Student: The target is 2-amino-4-hydroxy-6-hydroxymethyldihydropteridine pyrophosphokinase from a Magnetococcales bacterium.

Target sequence: MIAGGGRVLAVVWIGIGSNLDAPVRRCCQAVTTMARHPRINLLDVSSFYRTQPVGLGRQPWFVNAVVRIATPLPPLALLRVLQRLEFRSGRNRCRETKNGPRPLDLDLLLYEQRVLRHSLLHLPHPEIPHRRFVLEPLAEISPRLPHPVLGKTIDLLLKETDDTSRVEMIASRLGWCVTGLPRR

Starting minibinder sequence: DDDEDEEYMLAMFRALYVIIEKSGNPEFLKQLEEILKKLKENPENFKEAFKQFRKLRGQFFKSRRKEFEAAQ

Computed backbone of the complex, before any changes:
Amino acid sequence: MIAGGGRVLAVVWIGIGSNLDAPVRRCCQAVTTMARHPRINLLDVSSFYRTQPVGLGRQPWFVNAVVRIATPLPPLALLRVLQRLEFRSGRNRCRETKNGPRPLDLDLLLYEQRVLRHSLLHLPHPEIPHRRFVLEPLAEISPRLPHPVLGKTIDLLLKETDDTSRVEMIASRLGWCVTGLPRR
Amino acid sequence: DDDEDEEYMLAMFRALYVIIEKSGNPEFLKQLEEILKKLKENPENFKEAFKQFRKLRGQFFKSRRKEFEAAQ
């Protein structure tokens, strides 16, 4: 495919998650690794959010974020890049993941307005409307982005979601950030 | 706890520093370093330093998006 004399870059949203012992550091490392990648141009990074695991027992907290990137890579090639990053991040700790923390999850959420139903990849990610830990960071950086199948904006999907899971922006735990925000 | 909040700050500072350094924009790097200097001098001003950090992050990524749009 030829873009008439220029390189064609796609805008893509990627979900990041980790609940290993240092999940903030792991998520930051994923962001910086993507920022250094020659085929990835970071356009935005959400705040980091803590989510308490659902269910019984004392599992480590999850940390979640979303990034917006520009890339010349088509969807499946980008997926392979993300999978390699996940594999390398988990190599030293995956043997104890039966009930343990997730070292790194990188999820391809949206690729432009593409709808794709491939055996290896579904776009948009089918869990977007059902997971507050995706919707909160995604709405932070792209609230007016339309969902290519549902036709609703991300901020509307966040308002309508049935997911009652607890999701807290990490910065808001400093107290004084909350008191400085207007309430309307 | 407090240690996790500091780990978050250090991680985010380091991540943003790497991102801005790759972009080749020394003005944003200088501003980030100034925020760190102020925090070191007056740790009790943590709230203000963190507010300035978030503002700088927003400005930087807004500038990146404008550059991307202009290159299209």
């Amino acid at each position: 495919m030829i873009a008439g004399g220029g390189r064609v870059l796609a805008v893509v949203w990627i979900g990041i998650g980790s609940n290993l012992d240092a999940p903030v550091r792991r998520c930051c490392q994923a962001v910086t690794t993507m920022a250094r990648h020659p085929r990835i141009n970071l356009l935005d990074v959400s705040s980091f959010y803590r989510t308490q695991p659902v269910g019984l027992g004392r599992q480590p907290w999850f940390v979640n974020a979303v990034v917006r990137i520009a890339t010349p890579l088509p969807p499946l090639a980008l997926l392979r890049v993300l999978q390699r990053l996940e594999f390398r991040s988990g190599r030293n700790r995956c043997r104890e993941t039966k009930n343990g923390p997730r070292p790194l999850d990188l999820d391809l959420l949206l690729y432009e307005q593409r709808v794709l139903r491939h055996s290896l990849l579904h776009l948009p990610h089918p869990e977007i409307p059902h997971r507050r830990f995706v919707l909160e960071p995604l709405a932070e950086i792209s609230p007016r982005l339309p969902h290519p199948v549902l036709g609703k904006t991300i901020d509307l999907l966040l308002k309508e979601t049935d997911d009652t899971s607890r999701v807290e922006m990490i910065a808001s735990r400093l107290g004084w950030c909350v008191t400085g925000l207007p309430r309307r | 706890d407090d240690d996790e909040d500091e780990e978050y700050m250090l991680a985010m500072f380091r991540a943003l520093y790497v991102i801005i350094e790759k972009s080749g924009n020394p003005e944003f790097l200088k501003q980030l370093e100034e925020i760190l200097k102020k925090l070191k001098e007056n740790p009790e001003n943590f709230k203000e330093a963190f507010k300035q950090f978030r503002k700088l992050r927003g400005q930087f990524f807004k500038s990146r998006r404008k550059e991307f749009e202009a290159a299209q």

Tutor: All structures and binding outcomes here are computed predictions, with no measurements behind them.

Student: What does Ile19Leu + Phe61Asn do to the binder?

Tutor: It is predicted to be deleterious, so the starting design remains the parent sequence. Ile19 in helix 1 rests against target Leu42, and Phe61 in helix 3 against target Leu43 and Asp44. The variant cannot be placed reliably. Trading an aromatic ring for a small polar amide may be costly, but the two replacements cannot be judged separately.

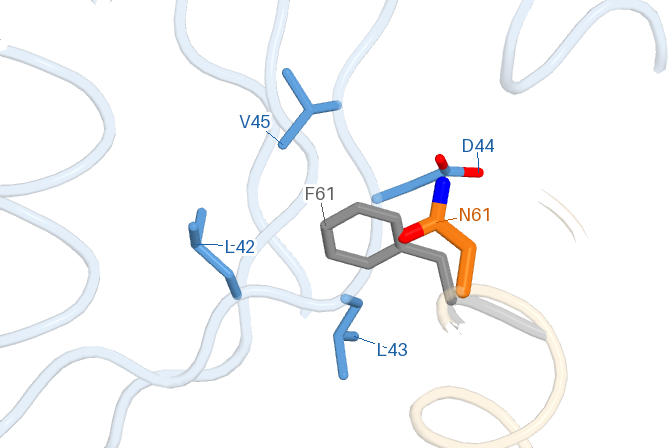
Phe61Asn, with the variant overlaid on the parent's pose, shows the old side chain in gray, the new in orange, and target Leu42, Leu43, Asp44 and Val45 in blue. Dashes in these pictures mark polar contacts in a single prediction; the description keeps to bonds found in a majority of the models.

Student: What about Ala15Ser, in helix 1?

Tutor: That is predicted to be neutral and is not kept. Serine, like alanine, only grazes target Cys28 and Thr32. The pose shifts and binder Phe61 reaches target Leu42, but the added hydroxyl finds no evident partner.

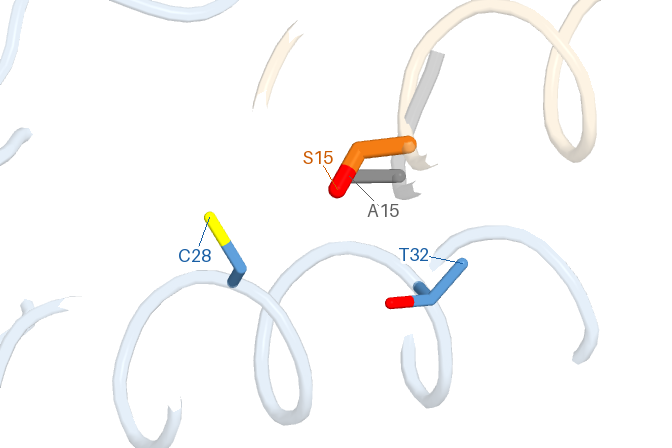
Ala15Ser is shown beside target Cys28 and Thr32.

Student: And Met12Val, a turn earlier?

Tutor: It is expected to hurt, so methionine stays. Met12 lies against target Phe48, whereas the valine variant has no dependable pose. Valine is shorter and less suited to a helix, so it plausibly struggles to reach that ring.

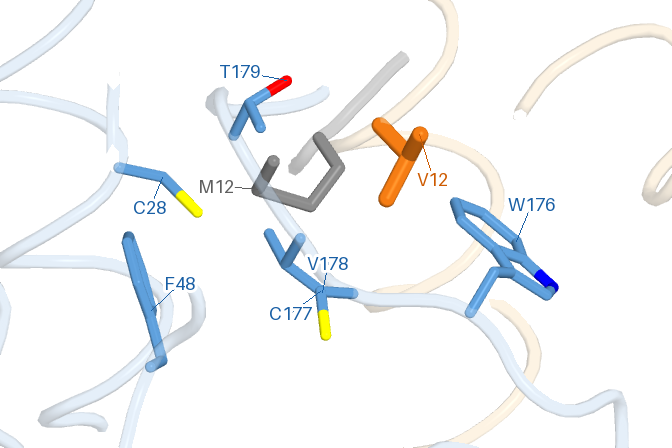
Met12Val is shown with target residues including Cys28, Phe48 and Trp176.

Student: How does Phe46Leu fare in helix 3?

Tutor: It scores about level with the parent sequence and is left out. Phe46 touches target Leu174, while leucine makes no consistent contact, which suggests that this particular interaction contributes little.

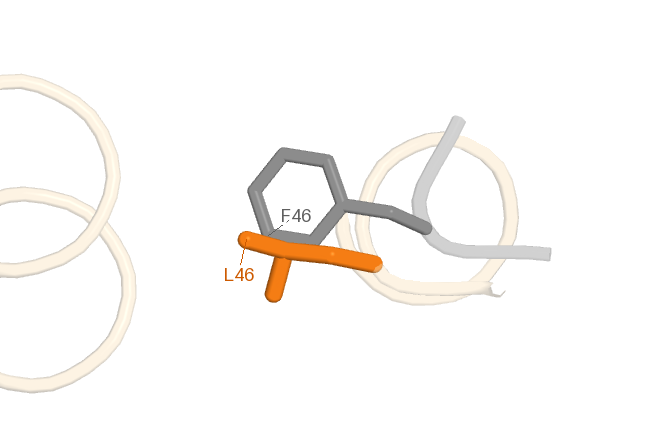
Phe46Leu is shown with the old binder overlaid on the new pose and no target residue near enough to draw.

Student: What happens with Asp5Leu?

Tutor: It is predicted to be beneficial and enters the parent sequence. Both side chains, early in helix 1, sit against target Leu174, but a hydrocarbon probably suits that nonpolar neighbor better than a carboxylate. A salt bridge also appears between binder Glu7 and target Arg25.

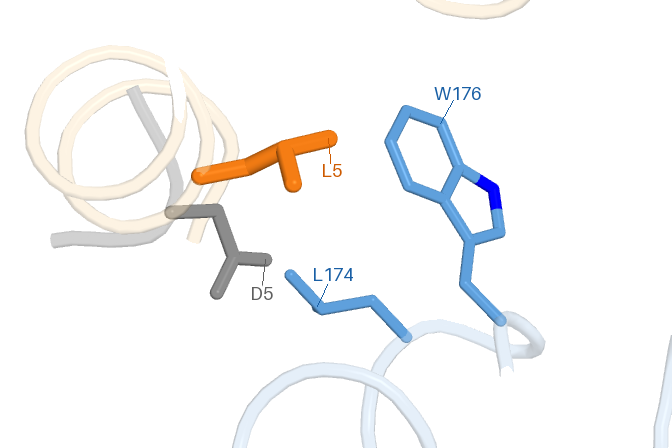
Asp5Leu is shown near target Leu174 and Trp176.

Student: What about reversing a charge with Lys22Asp?

Tutor: The prediction is neutral, and lysine stays. Late in helix 1, Lys22 leans on target Ala35 and hydrogen-bonds to the backbone of Ala35, His37 and Ile40. Aspartate instead forms a salt bridge with target Arg36. The pose shifts, bringing binder Arg54 to target Glu140 and Met169, while binder Val18 leaves target Arg36 and binder Phe68 leaves target Val11. Gains and losses seem to cancel.

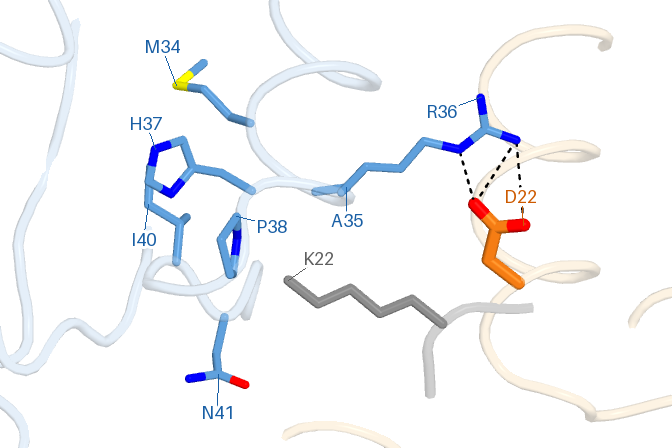
Lys22Asp is shown with target residues including Ala35, Arg36, His37 and Ile40.

Student: And Phe61Leu?

Tutor: This variant scores below the parent sequence and is dropped. Phe61 covers target Leu43, Asp44 and Val45, and with leucine the binder's placement becomes uncertain. Hydrophobicity alone seems insufficient here; the ring's broad, flat face probably matters.

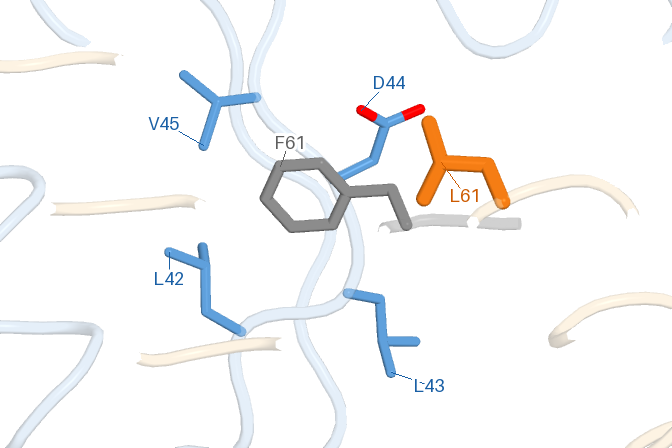
Phe61Leu is shown against target Leu42, Leu43, Asp44 and Val45.

Student: What does Ala15Leu do?

Tutor: It is expected to make little difference and is not adopted. Alanine only brushes target Cys28 and Thr32, while leucine settles against Val31 and Thr32. Binder Leu5 and Met9 gain target Arg173 and Leu174, respectively, and binder Lys22 loses its packing with target Ala35. Added contact does not necessarily improve predicted binding.

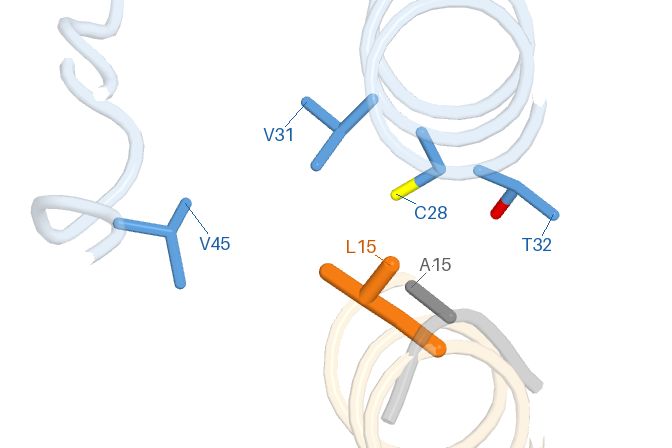
Ala15Leu is shown among target Cys28, Val31, Thr32 and Val45.

Student: How about Ser23Tyr, at the end of helix 1?

Tutor: That is expected to help, and it is carried forward. Serine has no stable contact, but tyrosine lies against target Leu42 and hydrogen-bonds to the backbone of Ala35 and Leu42. Its long ring with a polar tip apparently spans a gap that serine cannot. Binder Ala15 also closes on target Cys28, although binder Ile19 loses target Ala35, and binder Lys22 loses its bonds to target His37 and Ile40.

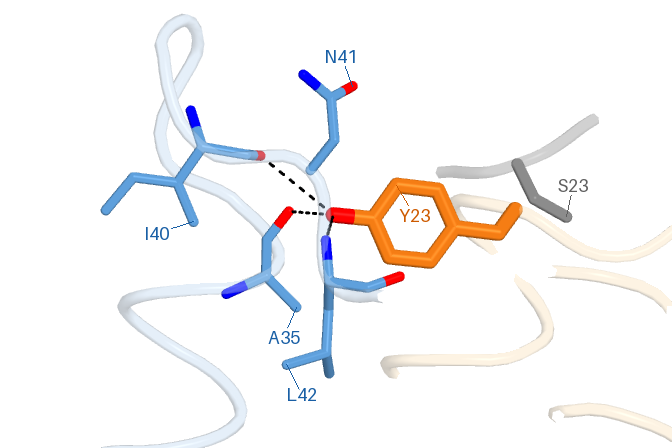
Ser23Tyr is shown beside target Ala35, Ile40, Asn41 and Leu42.

Student: What is the effect of Arg64Ser?

Tutor: It is predicted to be strongly deleterious, so arginine remains. From helix 3, Arg64 hydrogen-bonds to the backbone of target Leu42, and the serine variant yields no trustworthy pose. Serine can donate a hydrogen bond too, but is probably far too short to make this one.

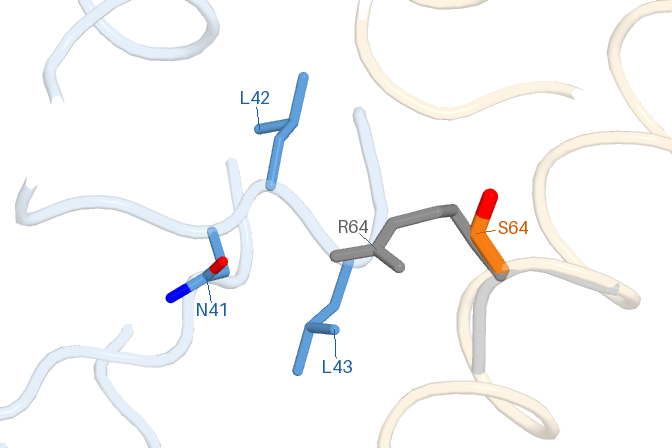
Arg64Ser is shown with the variant overlaid on the parent's pose, near target Asn41, Leu42 and Leu43.

Student: And Arg57Lys, in the same helix?

Tutor: It scores above the parent sequence and is adopted. Arginine only skims target Val45, Ser46 and Ser47, whereas lysine rests on Val45 and hydrogen-bonds to its backbone. Binder Lys47 also gains contact with target Leu174. Since the charge is unchanged, the likely advantage is the fit of lysine's smaller tip.

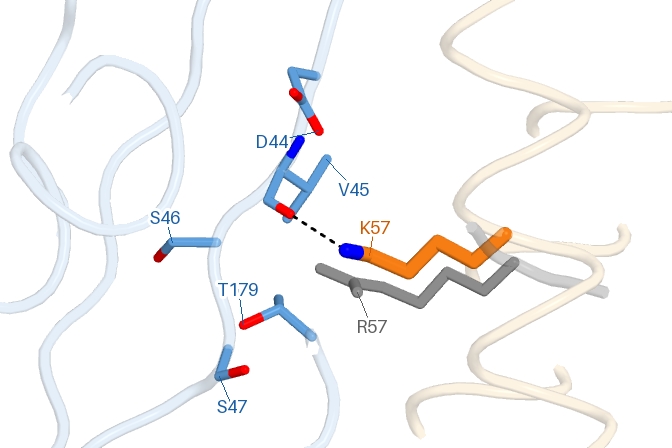
Arg57Lys is shown with target residues including Val45, Ser46 and Ser47.

Student: What about Asp2Leu, near the binder's N-terminus?

Tutor: It comes out neutral in the prediction and is not retained. Aspartate has no lasting contact, and leucine scarcely reaches target Cys177, probably burying little surface. Meanwhile binder Phe46 takes over from Lys47 in touching target Leu174.

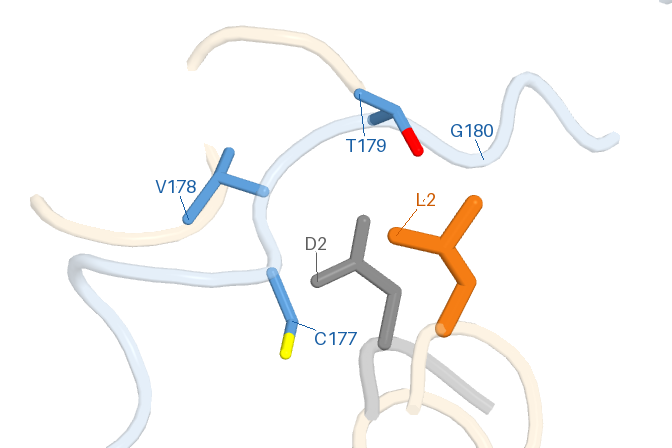
Asp2Leu is shown near target Cys177, Val178, Thr179 and Gly180.

Student: How does Tyr8Glu fare?

Tutor: It scores far above the parent sequence and is carried forward. In helix 1, Tyr8 contacts target Val24, Phe48 and Ile170 and hydrogen-bonds to the Phe48 backbone. Glutamate keeps Val24 and forms a salt bridge with target Arg50. That charge pairing may outweigh the loss of the ring, even though binder Glu4, Val18 and Phe50 also lose contacts with target Arg173, Arg36 and Leu174, respectively.

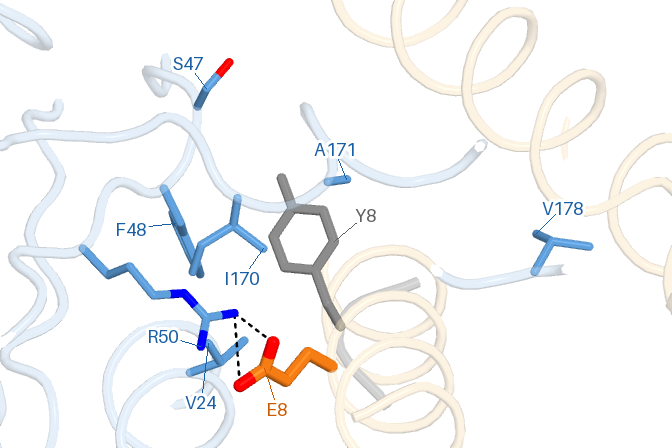
Tyr8Glu is shown with target residues including Val24, Phe48, Arg50 and Ile170.

Student: What happens with Ala15Val?

Tutor: It is expected to hurt badly and is discarded. Both residues touch target Cys28, but the pose moves: binder Lys22 and Tyr23 gain backbone hydrogen bonds to target Arg36 and Ala35, respectively, and binder Lys47 loses its packing with target Leu174. Size alone is an unlikely cause, since leucine is tolerated in an earlier parent sequence. Valine's branching next to the backbone may fit this helical site poorly.

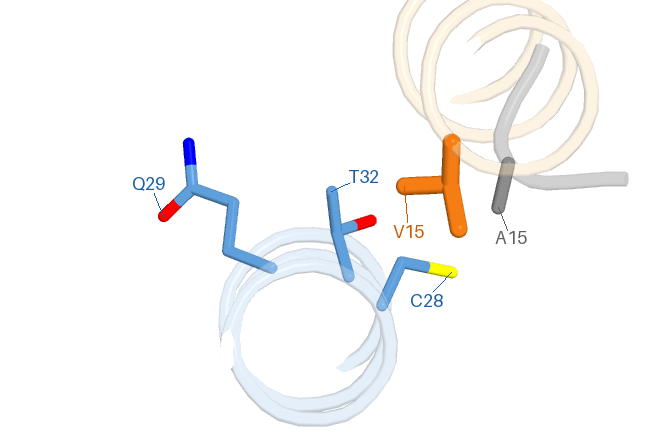
Ala15Val is shown beside target Cys28, Gln29 and Thr32.

Student: And Phe68Leu, late in helix 3?

Tutor: This one scores far below the parent sequence, so phenylalanine stays. Its ring spans target Leu9, Leu43 and Ala70, while leucine holds only Leu43, apparently too small to cover the nonpolar patch. Binder Arg64 also trades its bond to the target Leu42 backbone for one to Asn41, and binder Arg65 gains one to the target Leu43 backbone.

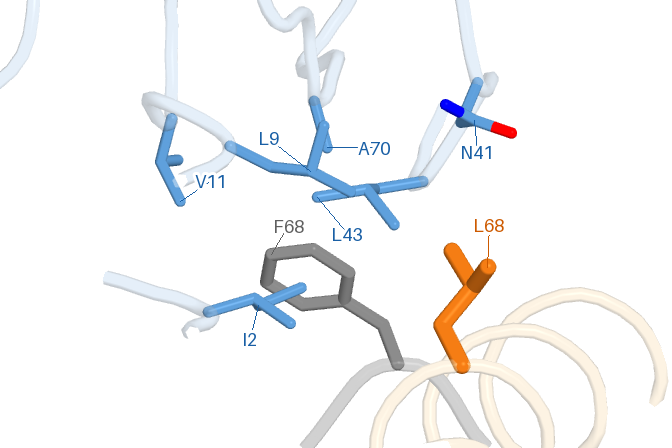
Phe68Leu is shown with target residues including Leu9, Val11, Leu43 and Ala70.

Student: What does Phe13Met + Gly24Lys do?

Tutor: The pair is predicted to be beneficial, and both join the parent sequence. Neither position 13 in helix 1 nor position 24 in the following loop has a steady target contact, before or after. Binder Lys47 gains target Trp176, but the contacts do not really explain the result, and neither replacement can be credited alone.

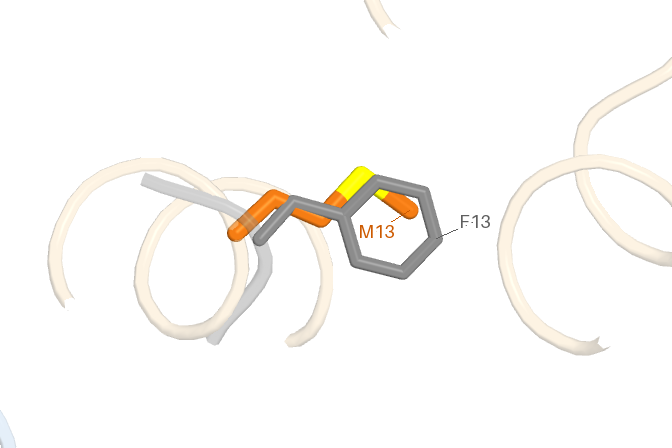
Phe13Met is shown with no target residue near enough to draw.

Student: How about Asp2Leu + Ala15Met?

Tutor: Together they are predicted to be neutral, and neither is kept. Position 2 has no stable contact either way. Methionine extends alanine's contact with target Cys28 to Val31, Thr32 and Phe48, but binder Met12 loses target Ile170 and binder Lys47 loses target Trp176, perhaps offsetting the gain.

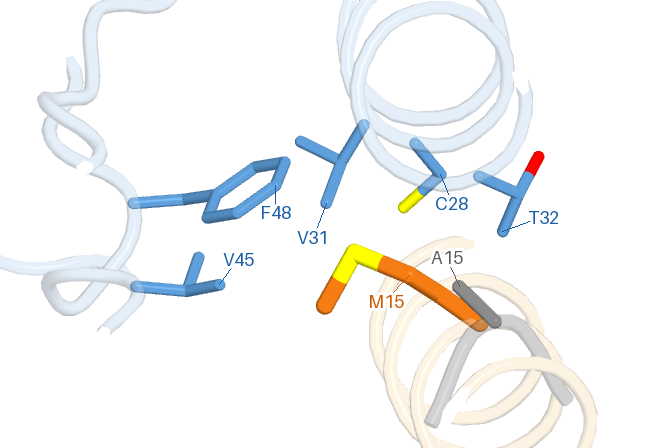
Ala15Met is shown among target Cys28, Val31, Thr32, Val45 and Phe48.

Student: Which design comes out best overall?

Tutor: The one carrying Asp5Leu + Tyr8Glu + Phe13Met + Ser23Tyr + Gly24Lys + Arg57Lys. It scores far above the start, and its interface is predicted with confidence.

Final sequence: DDDELEEEMLAMMRALYVIIEKYKNPEFLKQLEEILKKLKENPENFKEAFKQFRKLKGQFFKSRRKEFEAAQ

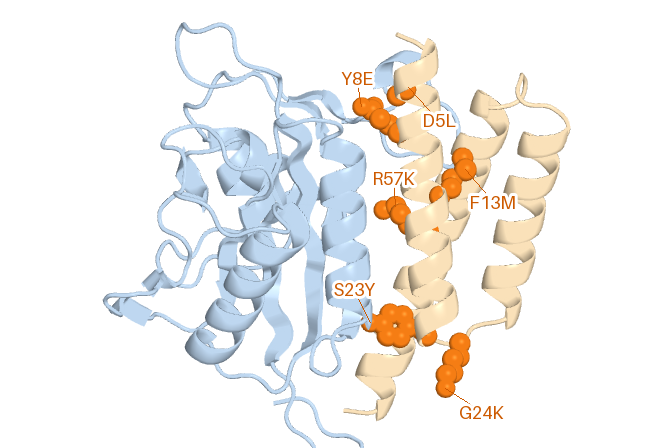
The final complex shows the target in pale blue, the binder in pale orange, and side chains that differ from the start as orange spheres.

Student: So what does this target want from a binder?

Tutor: Along binder helix 1, the predictions favor leucine over aspartate at 5, glutamate at 8 to pair with target Arg50, and a long nonpolar methionine at 12 against target Phe48 and its neighbors. They also favor tyrosine at 23, which both touches target Leu42 and bonds to its backbone. Alanine suffices at 15.

Along helix 3, they favor phenylalanines at 61 and 68, covering the target strand from Leu42 to Val45 and the patch around Leu9 and Ala70. Long hydrogen-bond donors, binder Lys57 and Arg64, reach that strand's backbone. Binder Arg65 pairs with target Asp44, and binder Lys47, Phe50 and Lys51 meet target Trp176, though no variant tests these positions.

The predictions argue against valine at binder positions 12 or 15, leucine in place of the rings at 61 or 68, and a short side chain at 64. Extra hydrophobic bulk at 2 or 15 brings no expected benefit.